Tuning a helical minibinder against an acyl carrier protein

How can a small helical protein grip a surface that is partly oily and partly acidic? The acyl carrier protein of Nocardioides glacieisoli poses that problem, with a patch of leucines bordered by aspartates and glutamates. A binder must shield the nonpolar side chains from water without stranding the charges beside them. All structures and binding effects described here were predictions from modelled interfaces, and none was measured.

Target sequence: MRPSLTTAGAVPGARLDSALGRDQKSPARKGTSPMDEFLQFVAEIFEVDVSAISPDTRYGEIPEWDSLMHLRLIGEIEERYEVELPLDDASDIQTLRDFYALTQA

Starting binder sequence: MSEEEREEERLRRWARLSVKMLKKSNPELREAVRRNGKEAFKEAAKVFLELLEERGLPVGRVEAIEETIEENIEEFIEIVLEN

The two are predicted to dock like this:
């Protein structure tokens, strides 16, 4: 016997349930952590699928993240997070995790 | 600080960021500047900033950044010459 009206009605799927009000396994929101939101924002700027990047993605590892895009990223991130990143730290960032951490410092 | 001074500070910040990334993307630039001086730097900076404009720099006009670099060119060349 399978309940056909779980959180998303008839649609099974753990990753889709956050938008459809899946039941309350809720110590953290699935698929919508602040890091996940950051990665989705960056993926939009890179114009890639978010699955192509991760917190461990490094500067230069994918062709979309080169020196020119790095400058654009700094500007876009500063606008989105309403911060001014420390100049030397921002220019020397190696991973997206460290980039996100700079927005939180 | 006046609004004009604040805008100048912003332009200098973006100029420094741009030159740091130019240096990072062009590992032979330091030697080229040592051999050919400021003309090698100006050419490399001009090309880099033109490419930035094509990619859509979100924080200001590339022409103003280029002008800031040229007006203070010794300061920015020092960024390239640092180890």
């Amino acid at each position: 016997m399978r309940p056909s009206l779980t959180t998303a009605g008839a649609v099974p799927g753990a990753r889709l349930d956050s938008a459809l009000g899946r039941d309350q396994k809720s110590p953290a929101r699935k698929g919508t952590s602040p890091m996940d939101e950051f990665l989705q924002f960056v993926a939009e700027i890179f114009e890639v699928d978010v699955s192509a990047i991760s917190p461990d993605t490094r500067y230069g590892e994918i062709p979309e993240w080169d020196s020119l895009m790095h400058l654009r990223l700094i500007g876009e991130i500063e606008e989105r997070y309403e911060v001014e990143l420390p100049l030397d730290d921002a220019s020397d960032i190696q991973t997206l995790r460290d980039f996100y951490a700079l927005t939180q410092a | 600080m006046s609004e004009e001074e604040r805008e100048e500070e912003r332009l200098r910040r973006w100029a420094r960021l741009s030159v740091k990334m130019l240096k990072k993307s062009n590992p032979e630039l330091r030697e080229a500047v040592r051999r050919n001086g400021k003309e090698a730097f100006k050419e490399a900076a001009k090309v880099f900033l033109e490419l930035l404009e094509e990619r859509g720099l979100p924080v200001g006009r590339v022409e103003a950044i280029e002008e800031t670099i040229e007006e203070n060119i010794e300061e920015f060349i020092e960024i390239v010459l640092e180890n």

The 83-residue binder met the target with its first and third helices. Each candidate carried mutations in the binder and was compared with the parent, the best design up to that point.

M21T+P58A was predicted to diminish binding greatly. Met21, on the first helix, had lain against the target's Tyr59, Ser67, His70, Leu71 and Ser91, whereas the short threonine reached only Ser67. Ala58, in a binder loop, merely grazed target Arg72. Losing the methionine's reach was a likely cause, though the mutations were not separated.

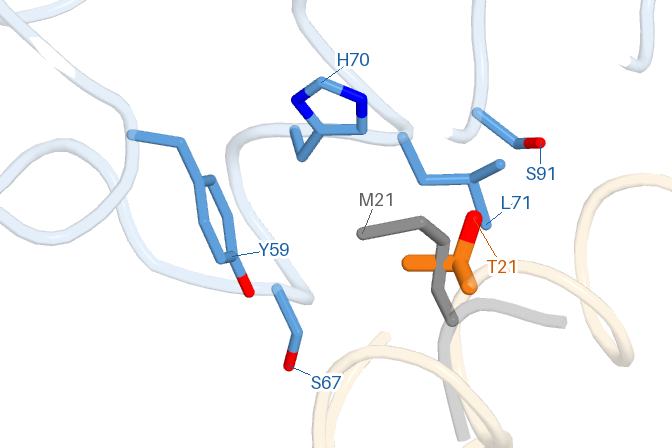
M21T beside target Tyr59, Ser67, His70, Leu71 and Ser91, with the old side chain gray, the new one orange and target residues blue. Here and below, any dashes link polar atoms that lie close in one sampled model; some don't hold up in repeat predictions, and the text doesn't count them.

S18T was computed to be unfavorable. Either side chain at this first-helix position only brushed target Leu71, and binder Lys24 lost its packing on target Tyr59. The local contacts offered no clear explanation.

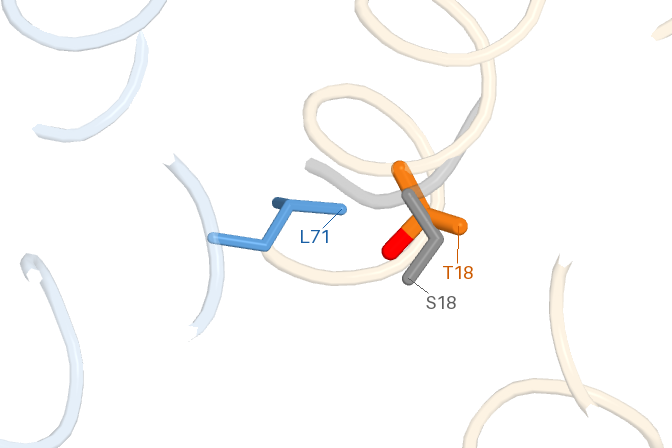
S18T near target Leu71.

With S25E+P58I, predicted affinity fell steeply. Glu25 rested on target Ser67, which the first helix's Ser25 had scarcely reached, and Ile58 found no lasting partner. Binder Met21 lost target Tyr59, and binder Arg13 lost its salt bridge to target Glu84. An added negative charge may have suited this acidic site poorly.

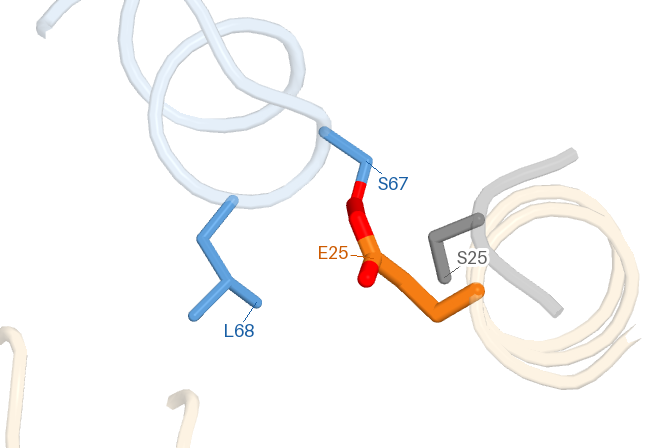
S25E with target Ser67 and Leu68.

R55N made the design less likely to bind, by the model. From the third helix, Arg55 had formed a salt bridge with target Asp66, packed on Leu68 and made a backbone hydrogen bond to Arg72. Asparagine kept only faint contact with the latter two, presumably lacking both the length and the charge required.

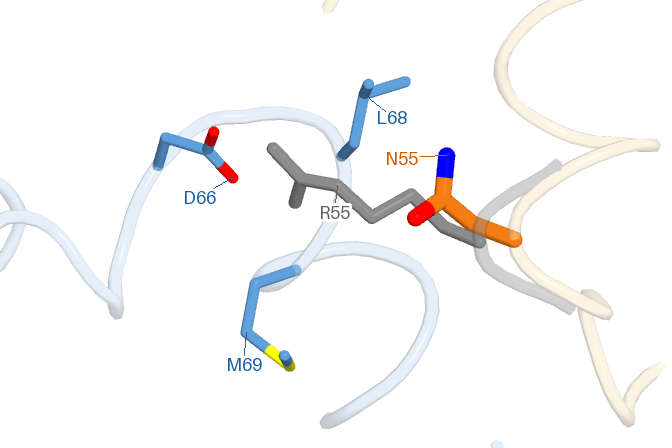
R55N with target Asp66, Leu68 and Met69.

S25D was predicted to be deleterious. Where serine had hardly met target Ser67, aspartate packed against it and hydrogen-bonded to both it and Tyr59. New hydrogen bonds need not pay for themselves: removing water from a carboxylate is costly, which may have outweighed them here.

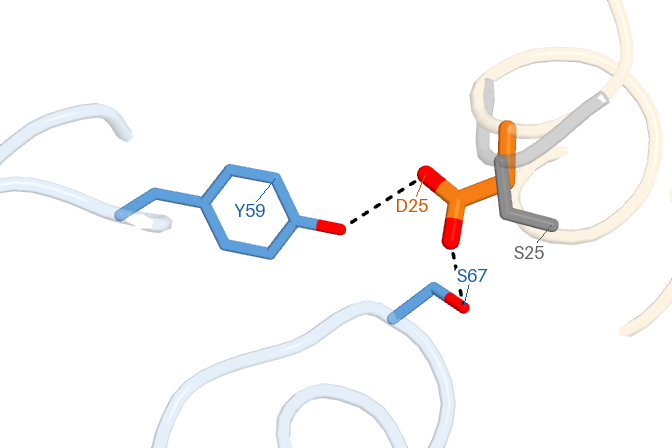
S25D with target Tyr59 and Ser67.

L52N lowered predicted affinity. Leu52, on the third helix, had covered target Leu68 and Leu71, but asparagine held only Leu68. A polar amide was probably a poor substitute against these leucines.

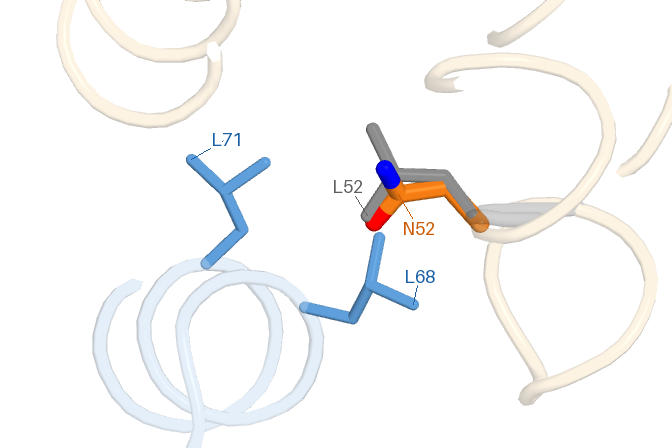
L52N with target Leu68 and Leu71.

L17I was predicted to diminish binding. This first-helix position traded target Leu87 for Leu71, Ile74, Ala90 and Ser91. Binder Trp14 lost target Leu71, while the nearby binder arginines changed partners, Arg10 taking target Glu78 from Arg13. Isoleucine branches closer to the backbone than leucine does, and may have displaced its neighbors in making its own contacts.

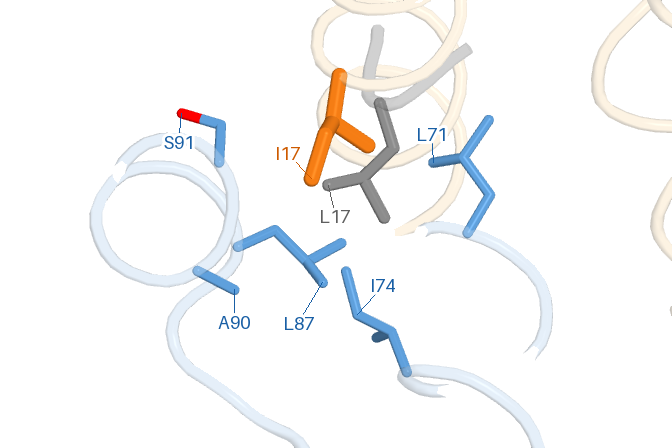
L17I among target Leu71, Ile74, Leu87, Ala90 and Ser91.

S18I+V80L was computed to be unfavorable. Ile18 packed on target Leu71 more fully than serine had, while position 80, on the fifth helix, stayed clear of the target. As with threonine at 18, binder Lys24 lost target Tyr59, hinting that a branched side chain here disturbed the fit farther along the helix.

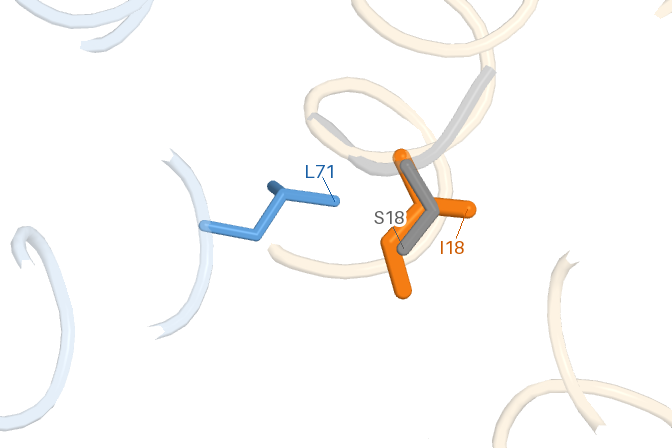
S18I near target Leu71.

L52Y+R55K left the design far less likely to bind, by the model. Tyr52 retained leucine's contacts with target Leu68 and Leu71. Lys55 kept Leu68 and the backbone hydrogen bond to target Arg72, but not the salt bridge to Asp66. Positive charge alone did not preserve that pairing, though the bulkier tyrosine may have shared the blame.

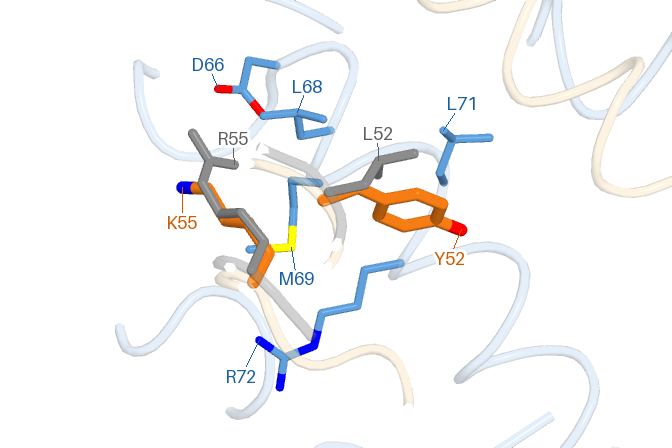
L52Y+R55K with target Asp66, Leu68, Met69, Leu71 and Arg72.

F48E brought a large fall in predicted affinity. The third helix's Phe48 had covered target Ser67, Leu68 and Leu71, and glutamate only skimmed the leucines. Binder Met21 and Lys24 both lost target Tyr59 as well. Replacing an aromatic ring with a charge apparently undermined the nonpolar center of the interface.

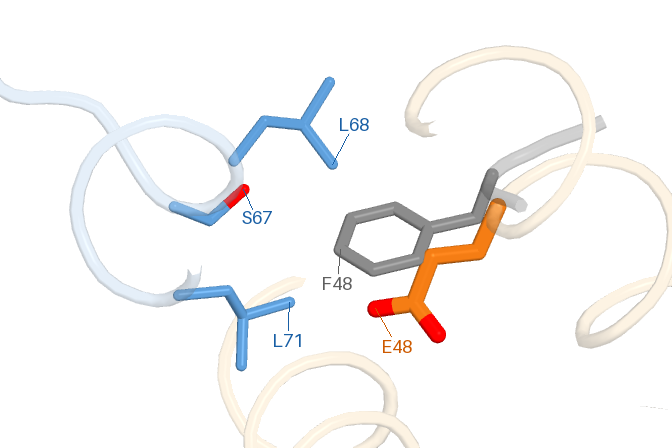
F48E with target Ser67, Leu68 and Leu71.

K24R was predicted to boost binding, and this candidate became the parent. On the first helix, Lys24 had packed on target Tyr59 and hydrogen-bonded to the backbone of Ser91. Arginine kept both, adding packing on target Asp92 and a hydrogen bond to the Ile93 backbone. Its broad guanidinium group can donate hydrogen bonds in several directions, which plausibly outweighed the loss of binder Arg55's backbone bond to target Arg72.

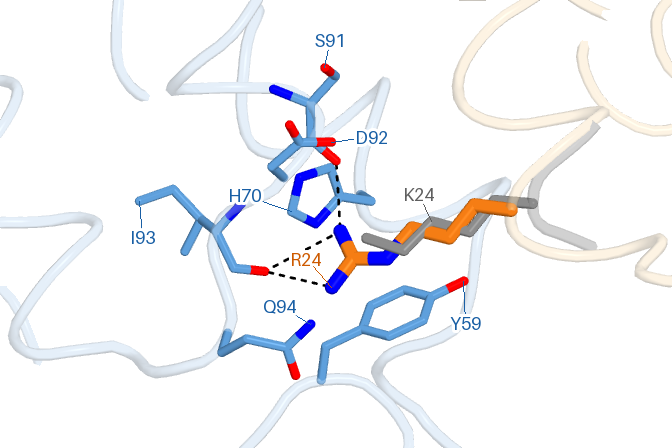
K24R with target Tyr59, His70, Ser91, Asp92, Ile93 and Gln94.

L51A was predicted to be roughly neutral and was not kept. Alanine still touched target Leu68, as leucine had, suggesting that this third-helix position needed little bulk.

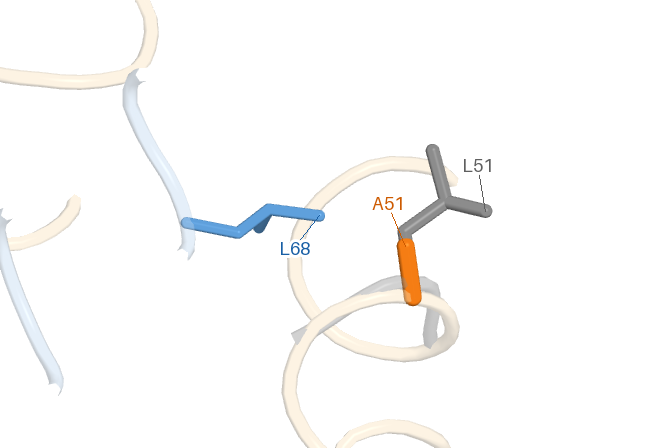
L51A beside target Leu68.

M21I was computed to be strongly unfavorable. Isoleucine held target Ser67 and Leu71 but gave up methionine's contacts with Tyr59, His70 and Ser91, and binder Arg24 lost target Asp92. Together with the earlier threonine, this suggested that hydrophobicity was not enough and that the position needed a long, flexible, unbranched chain.

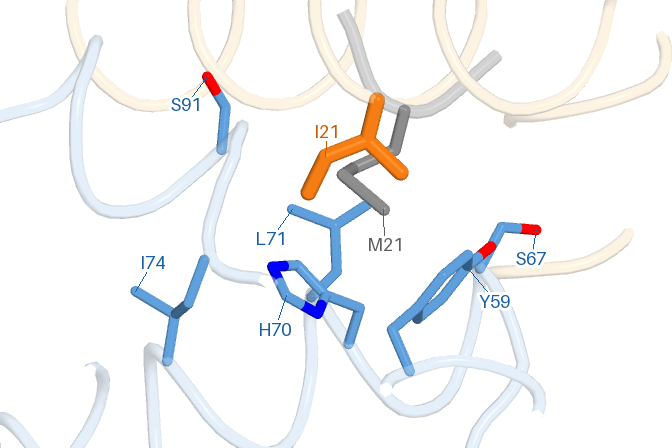
M21I among target Tyr59, Ser67, His70, Leu71, Ile74 and Ser91.

Predicted affinity dropped sharply with R24N. Arginine's packing on target Tyr59 and Asp92 and its hydrogen bonds to the target backbone all disappeared, leaving a glancing contact with Ser91. Asparagine can also donate hydrogen bonds, but it seemed too short to deliver them.

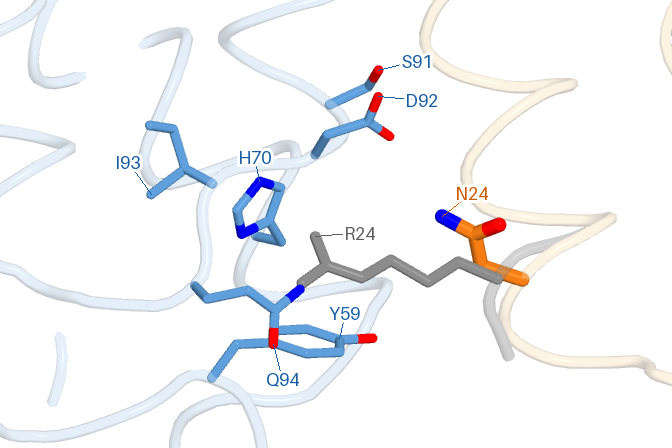
R24N with target Tyr59, His70, Ser91, Asp92, Ile93 and Gln94.

S25W+L52M was predicted to be highly deleterious. Trp25 packed on target Ser67 and made a backbone hydrogen bond to it, replacing serine's hydrogen bond in this parent, while Met52 kept target Leu68 and Leu71. However, binder Met21 lost target Tyr59, and binder Arg24 lost target Asp92 and Ile93. The large indole may have crowded these neighbors, though its effect was not isolated.

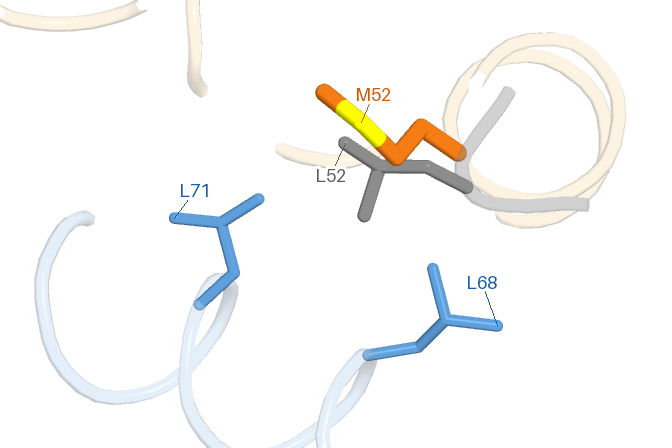
L52M with target Leu68 and Leu71.

W14F+L52F was much less likely to bind, by the model. Trp14, on the first helix, had lain across target Leu71, Ile74 and Gly75, yet the smaller phenylalanine made no stable contact. Phe52 kept target Leu68 and Leu71 and added Arg72. The vacated tryptophan site was the more evident culprit, although either mutation could have contributed.

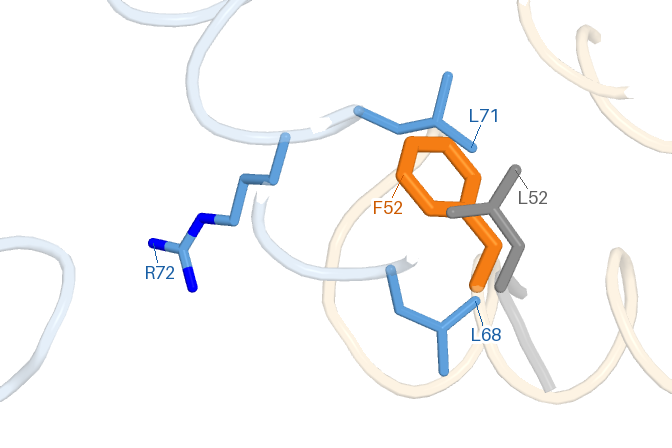
L52F with target Leu68, Leu71 and Arg72.

L57M+I73P was predicted to be beneficial, and this candidate became the parent, with Arg24 retained. In the loop after the third helix, Leu57 had lacked a lasting contact in the previous parent, whereas methionine reached target Leu71. Position 73, on the fifth helix, remained away from the target. Binder Arg10 also took over the salt bridges to target Glu78 and Glu84 from Arg13. Better coverage of Leu71 was a plausible benefit, but proline could have acted by reshaping the binder, so neither mutation could be credited alone.

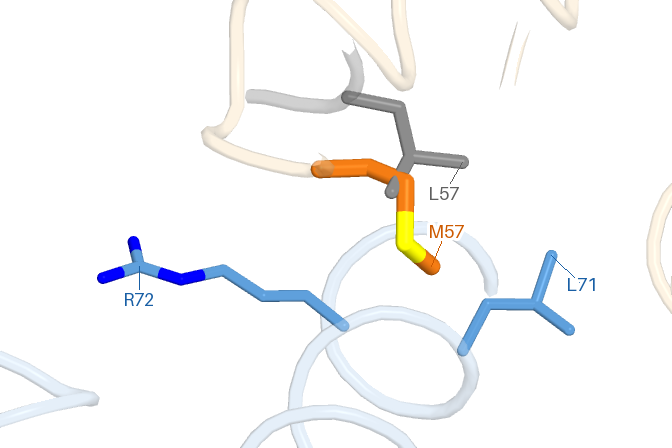
L57M with target Leu71 and Arg72.

R13T+S25N was predicted to weaken binding severely. In this parent, the first helix's Arg13 packed on target Leu87 and Asp88 and formed a salt bridge with the aspartate. Threonine kept only Leu87, and binder Arg10 lost its salt bridge to target Glu84. Asn25, like serine, scarcely reached target Ser67. The weakened charge pairing was the likelier cause, though the mutations were tried together.

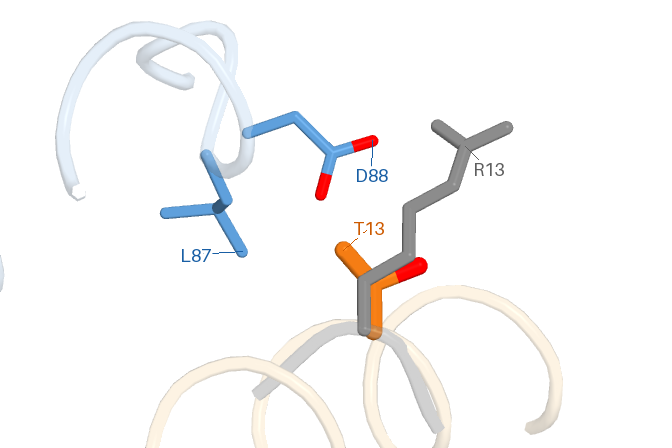
R13T with target Leu87 and Asp88.

The best design overall was therefore K24R+L57M+I73P. Its predicted binding was far better than that of the start, and its interface was modelled with confidence.

Final binder sequence: MSEEEREEERLRRWARLSVKMLKRSNPELREAVRRNGKEAFKEAAKVFLELLEERGMPVGRVEAIEETIEENPEEFIEIVLEN

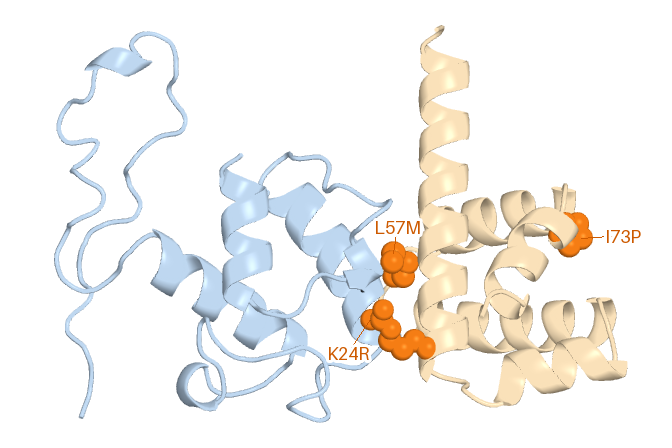
The final complex, with the target pale blue, the binder pale orange and side chains that differ from the start shown as orange spheres.

The predictions favored a closely fitted nonpolar center over target Leu68, Leu71 and their neighbors. On the binder, this meant a long, flexible methionine at 21, an aromatic ring at 48 and leucines at 17 and 52. A large tryptophan at 14 and a methionine at 57 also appeared useful, on the evidence of paired mutations, while position 51 tolerated alanine.

Around that center, the predictions favored long, positively charged side chains. Binder Arg10 paired with target Glu78 and Glu84, Arg13 with Asp88 and Arg55 with Asp66, while Arg24 reached Tyr59, Asp92 and the Ser91 backbone. They argued against shortening the arginines at 13, 24 and 55, putting polar groups at 48 or 52, placing side chains that branch near the backbone at 17, 18 or 21, and replacing the small Ser25 with anything acidic or bulky.